Engineer: The target is the bacterial growth inhibitor PemK: MKNFDVCNQEKKEIEQVSPFEFEFNEREIWWCSIGLNIGNEEDGKNTFHERPVLILKKFNKHMTWILPTTSNEKQNIFYHQLFYMHQRFSVILSQLRLISSKRLRRRMVKITERDFISIQNKVILLIKKAEPSM

The starting nanobody is: QVQLVESGGGLVQAGASLRLSCAASGSTSGALGGYMGWYRQAPGKQRELVAAIDLYDGSTNYADSVKGRFTISRDRAKNMVYLQMNSLKPEDTAVYYCNFESFTMERRRDSWGQGTQVTVSS

Here is the predicted structure of the unmutated complex.
Amino acid sequence: MKNFDVCNQEKKEIEQVSPFEFEFNEREIWWCSIGLNIGNEEDGKNTFHERPVLILKKFNKHMTWILPTTSNEKQNIFYHQLFYMHQRFSVILSQLRLISSKRLRRRMVKITERDFISIQNKVILLIKKAEPSM
Amino acid sequence: QVQLVESGGGLVQAGASLRLSCAASGSTSGALGGYMGWYRQAPGKQRELVAAIDLYDGSTNYADSVKGRFTISRDRAKNMVYLQMNSLKPEDTAVYYCNFESFTMERRRDSWGQGTQVTVSS
Repeated sequence: MKNFDVCNQEKKEIEQVSPFEFEFNEREIWWCSIGLNIGNEEDGKNTFHERPVLILKKFNKHMTWILPTTSNEKQNIFYHQLFYMHQRFSVILSQLRLISSKRLRRRMVKITERDFISIQNKVILLIKKAEPSM
Repeated sequence: QVQLVESGGGLVQAGASLRLSCAASGSTSGALGGYMGWYRQAPGKQRELVAAIDLYDGSTNYADSVKGRFTISRDRAKNMVYLQMNSLKPEDTAVYYCNFESFTMERRRDSWGQGTQVTVSS
């Protein structure tokens, strides 16, 4: 059973955090406090309920769309596989989420423009696709 | 594992300068990102961030209490991080720790030095 009460305390602390003065940008992967969520929504994976996420769209210094990552290597239209510094991971295209930049903890890496454009195109395809292929 | 060795601490009078050095050794193979920085801990207080540098792009962050007086810098070739501390105040008295944070897609890790004492007399 998920310990939502601990997550609620973490949320209160995140709300009060003075962020580091590091800027965040599109194409960057960040460790992010995504917390404990409902059902099959992606959860954080350490004692602080954090998970690496890709910055998909920056609206301003406070608000951004992210895609969570997973080390599980699933092969379907909802996942995009990446390989950086000898590590395989997937971006979960179906779990697009708006977050406050207050949830961003530490920058890891900036993915290539080529990989980023590929991810953007796949997200757009998921949005436009009316039903599974015949 | 990354090992960190601090040097450059000491006893100085207010208004003086000191330069702290942190030598990093060991492998960061497999890490996707990292930060190096300086934290300090005065007696009876919690360890607090002083300055950090993002190893990816060299951007820096400073505690408000040290902005304009302290400068963090990096020598990538020597795996060294420096903290230039100018206009020192008695409030800067603390043990200063070098920190290296490394990241993989699975975990975040910290490495800490043993600390170097900085004492600023009035």

Analyst: Every structure and binding effect here is computed, not measured.

Engineer: Take D57->N/R108->S. The binder's D57 forms a salt bridge with target R107. Its R108 lies against target W31 and pairs with E50, near the like-charged R105. Where does this design stand against the start?

Analyst: Far behind in predicted binding, with no reliable placement. Removing two salt bridges is a plausible cause, though their costs can't be separated.

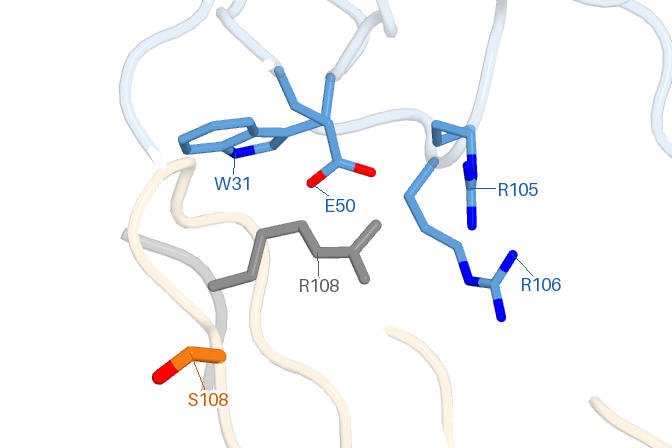
R108->S overlaid on the earlier pose near target W31, E50, R105 and R106, with the old side chain gray, the new orange and target residues blue. In every panel, a dashed line is a polar contact in that particular model; the text goes by what most predictions agree on, which may be fewer bonds.

Engineer: Binder L32, in CDR1, nestles against target Y84, M85, Q87 and M108. With L32->H/D57->L, would binding remain the same?

Analyst: No, it is predicted to fall sharply, and the pose is uncertain. Histidine may be too polar for that patch, and leucine cannot pair with target R107.

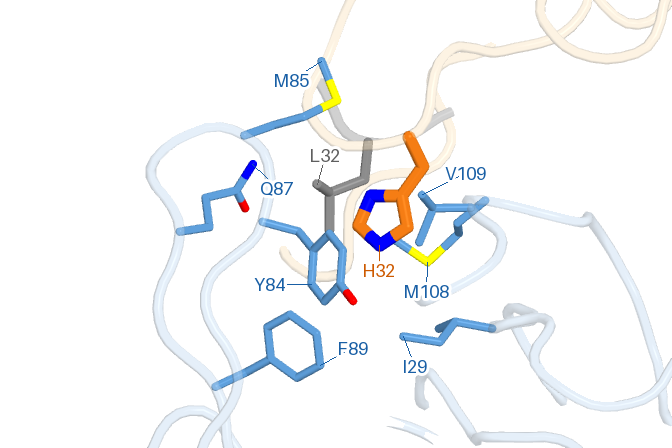
L32->H overlaid on the earlier pose near target Y84, M85, Q87 and M108.

Engineer: Binder Y56 rests on target V109, while T104 touches Q87 and makes a backbone hydrogen bond to W31. Is binding worse or better with Y56->Q/T104->P?

Analyst: Much worse in the prediction, with no dependable pose. Proline lacks a backbone NH and may distort CDR3, while glutamine gives up the aromatic ring.

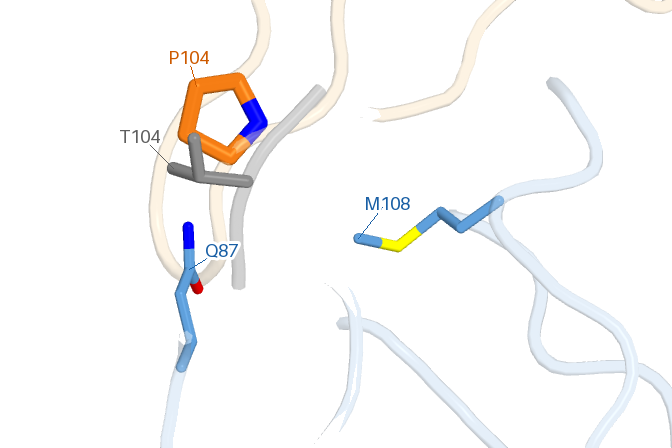
T104->P beside target Q87 and M108.

Engineer: Binder G33 only grazes target M108. Is binding diminished with G33->A?

Analyst: No, predicted binding is about level. Alanine brushes target M85 and M108, while binder L32 loses M85 and Q87. The methyl seems tolerated, but we keep the start.

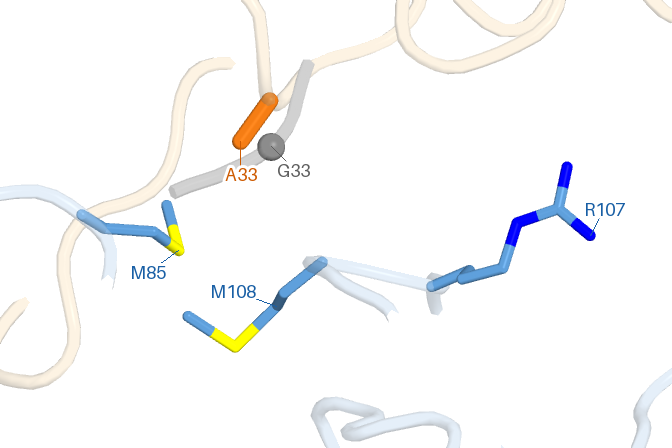
G33->A near target M85, R107 and M108.

Engineer: Binder M105 sits among target P52, T69, F89 and M108, its backbone hydrogen-bonding to K45 and Q87. With Y56->E/M105->D, which also replaces the ring on target V109, would binding suffer?

Analyst: Yes, heavily, by prediction, and no convincing pose emerges. Both mutations put charge against nonpolar surfaces, which is probably costly.

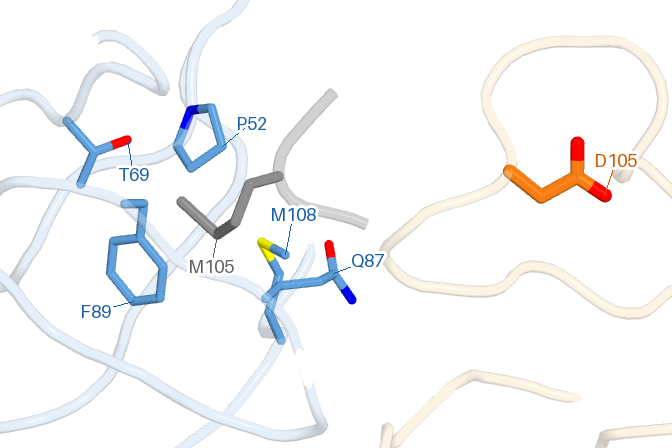
M105->D overlaid on the earlier pose among target P52, T69, Q87, F89 and M108.

Engineer: In CDR2, D54 and S59 both touch target F22 and engage R107, by salt bridge and hydrogen bond respectively. Where does D54->L/S59->T stand?

Analyst: Behind in predicted binding, without a trustworthy pose. Threonine keeps a hydroxyl, so the lost charge is a natural but unproven suspect.

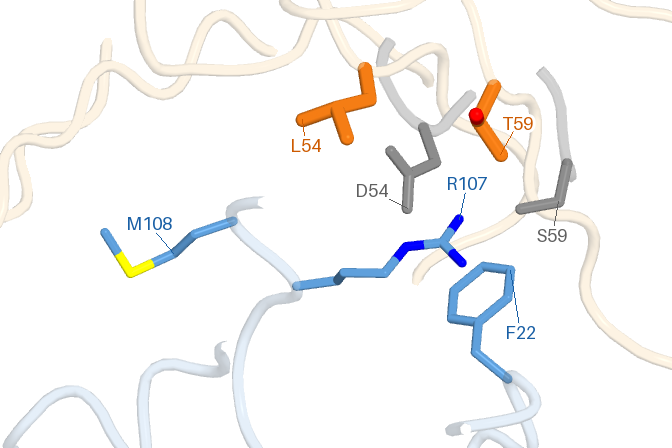
D54->L/S59->T near target F22, R107 and M108.

Engineer: Binder A52 just reaches target F22, and D110 in CDR3 has no consistent contact. Would A52->V/D110->F leave binding the same?

Analyst: No, it is predicted to increase, making this the running best. Valine now packs against target F22, plausibly filling a gap. F110 has no lasting contact, though it could contribute indirectly.

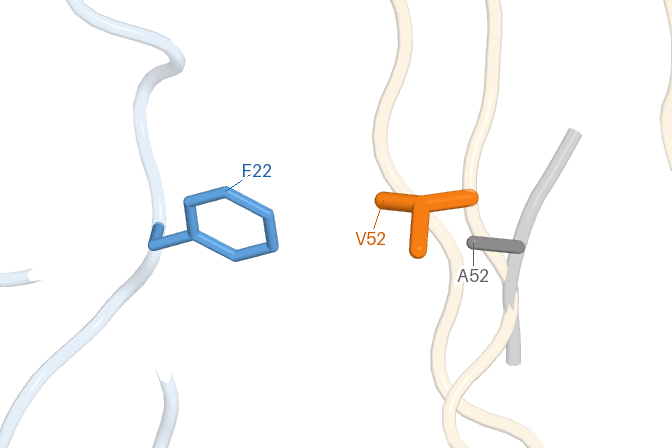
A52->V beside target F22.

Engineer: Now V52->A/R107->G changes that valine on target F22 and the binder's own R107, which skims target W31. Worse or better?

Analyst: Far worse as modelled, with no clear placement. Alanine had a pose in the start, so I suspect glycine loosens CDR3, on top of the lost packing.

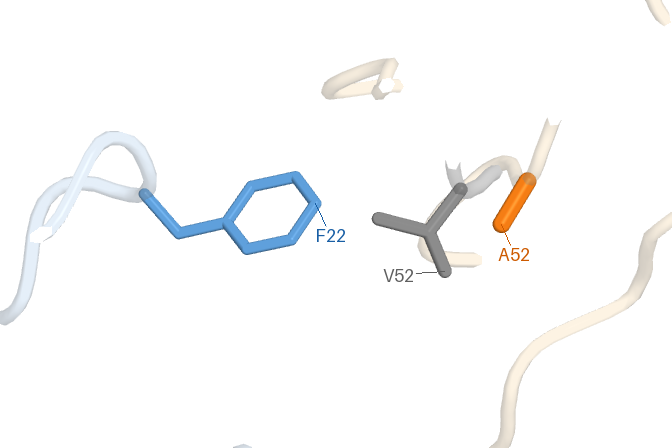
V52->A beside target F22.

Engineer: In the running best, L32 touches target M85, and F103 touches W31, M85 and M108. Is binding diminished with L32->V/F103->W?

Analyst: No, it is expected to be about equal. Valine contacts target M85 and Q87, and tryptophan W31, R106 and M108. Binder E106 and R108 gain packing, but T104 loses its hydrogen bond and M105 leaves target P52 and T69. These shifts may cancel, and neither mutation is kept.

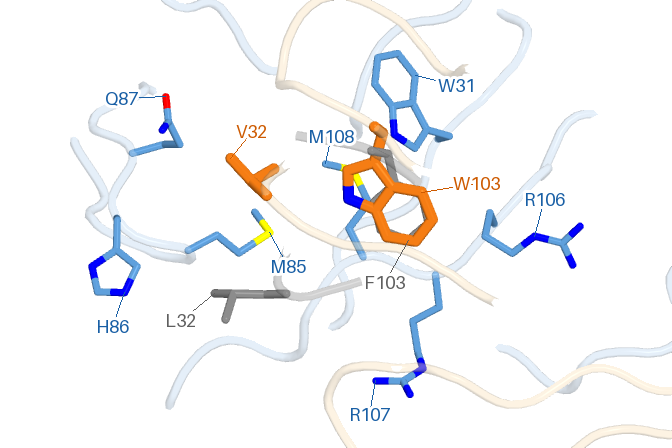
L32->V/F103->W near target W31, M85, Q87, R106 and M108.

Engineer: Binder Y35 lies on target R106 and hydrogen-bonds to the target's R107 backbone. Would binding suffer with Y35->F/F103->L, which also replaces the ring on W31, M85 and M108?

Analyst: No, predicted binding improves, and both mutations carry forward. F35 loses the hydrogen bond but touches target F22 and R106, while L103 contacts W31, R106 and M108. Binder G30 regains a backbone hydrogen bond to target Q87, and L32 regains Y84 and M108. Perhaps the smaller leucine lets CDR1 settle.

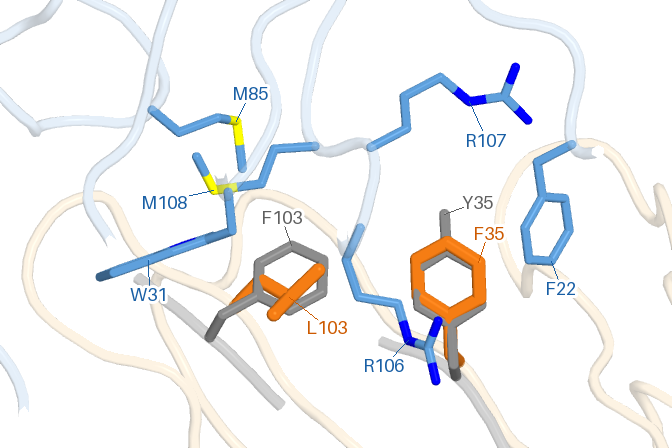
Y35->F/F103->L near target F22, W31, M85, R106 and M108.

Engineer: Binder N61 rests against target E21 and F22, and R108 still meets W31 and pairs with E50. Where does N61->V/R108->T stand against the running best?

Analyst: Far behind in the prediction, with the pose unresolved. Losing the salt bridge or putting a branched nonpolar group beside target E21 could be responsible.

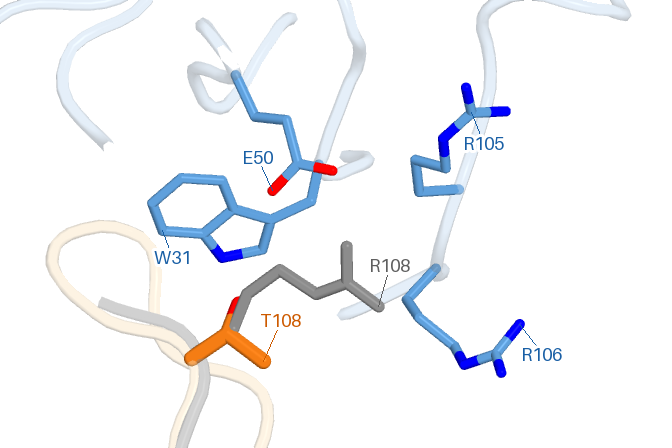
R108->T overlaid on the earlier pose near target W31, E50, R105 and R106.

Engineer: L32 again contacts target Y84, M85, Q87 and M108, and N61 touches E21 and F22. Would binding remain the same with L32->I/N61->D?

Analyst: No, it is predicted to decrease. Isoleucine only brushes target M85, binder G30 loses its hydrogen bond, and D61 keeps just target F22. Isoleucine's shape may fit poorly, and target E21 may repel the aspartate.

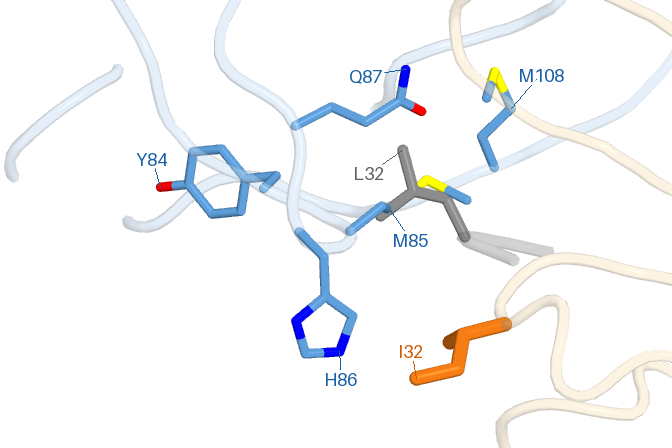
L32->I near target Y84, M85, Q87 and M108.

Engineer: G33->L/N61->M replaces the glycine grazing target M108 and the asparagine on E21 and F22. Worse or better?

Analyst: Much worse as computed, with no credible pose. Leucine may crowd a spot that tolerated alanine, and methionine lacks asparagine's polar amide.

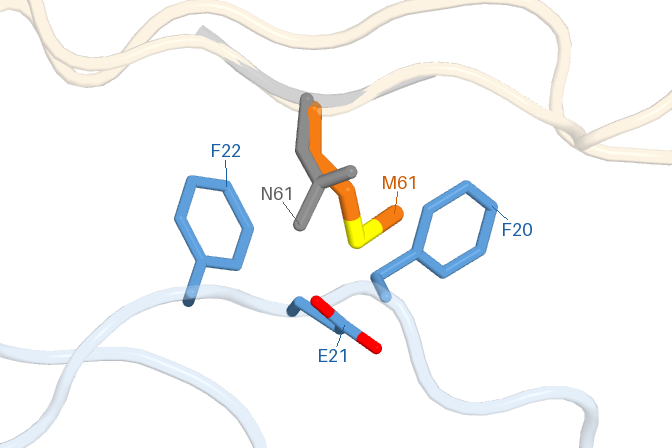
N61->M overlaid on the earlier pose near target F20, E21 and F22.

Engineer: Binder F35 packs against target F22 and R106. Is binding diminished with F35->Y?

Analyst: No, predicted binding is enhanced, and this becomes the running best. Tyrosine keeps both contacts and restores the hydrogen bond to the target's R107 backbone, the likely benefit. Binder N61 also gains one to the backbone of target E21. With Y35 back, the earlier gain can be credited to F103->L.

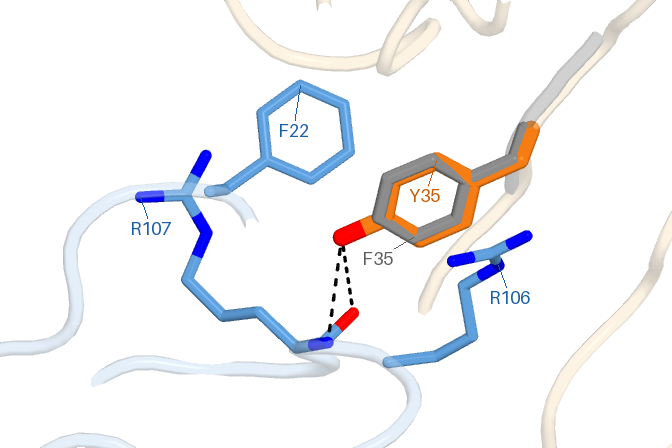
F35->Y near target F22, R106 and R107.

Engineer: Binder S59 touches target F22, and L103 touches W31, R106 and M108. Would binding suffer with S59->D/L103->F?

Analyst: Yes, the predicted loss is large. D59 keeps target F22 and pairs with R107, F103 adds M85, and binder Y39 hydrogen-bonds to target R106. Yet binder G30 and L32 lose target Q87, and L32 loses Y84 too. The ring may displace CDR1, although the start held those contacts with F103.

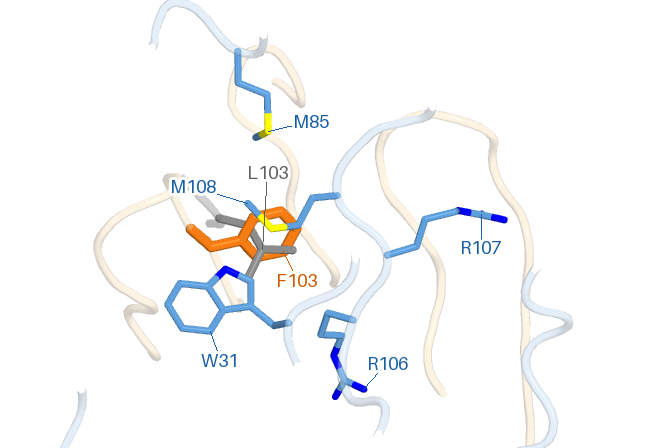
L103->F near target W31, M85, R106 and M108.

Engineer: Where does S59->D/R108->T stand, changing the serine on target F22 and the arginine on W31 and E50?

Analyst: Behind in predicted binding. D59 again pairs with target R107, while T108 keeps W31 but loses E50. Binder E101 gains a salt bridge to target R105 and stops packing on R106. The new pairs apparently don't compensate, and a third acid around target R107 may be too many.

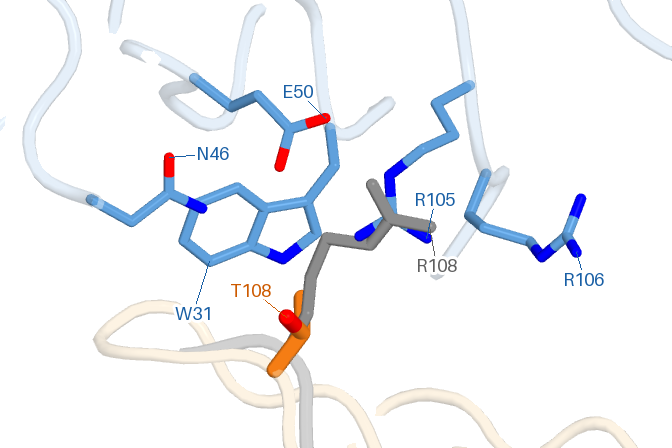
R108->T near target W31, E50, R105 and R106.

Engineer: Which design is best overall?

Analyst: The one carrying A52->V/F103->L/D110->F. It is predicted to bind far better than the start, with moderate confidence in its interface: QVQLVESGGGLVQAGASLRLSCAASGSTSGALGGYMGWYRQAPGKQRELVAVIDLYDGSTNYADSVKGRFTISRDRAKNMVYLQMNSLKPEDTAVYYCNFESLTMERRRFSWGQGTQVTVSS

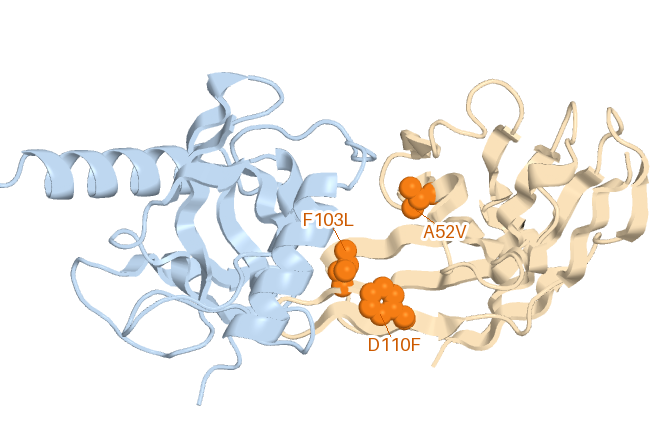
The final complex, with the target pale blue, the binder pale orange and the changed side chains as orange spheres.

Engineer: What does this target want from a binder?

Analyst: The predictions favor well-fitted nonpolar side chains: binder V52 on target F20 and F22, L103 against W31, R106 and M108, M105 among P52, T69 and F89, and L32 on Y84 and M85. The clearest preferences are leucine over phenylalanine at binder position 103 and tyrosine at 35, where it can hydrogen-bond to the target's backbone.

They also favor keeping the polar partners: binder N61 by target E21, D54 and D57 with target R107, E101 with R106, E106 with K45, and R108 with E50. Most evidence comes from paired mutations, so the cautions are tentative: avoid charge at binder 105, proline at 104, glycine at 107, bulk at 33, another acid at 59 or 61, and losing the salt bridges at 54, 57 or 108.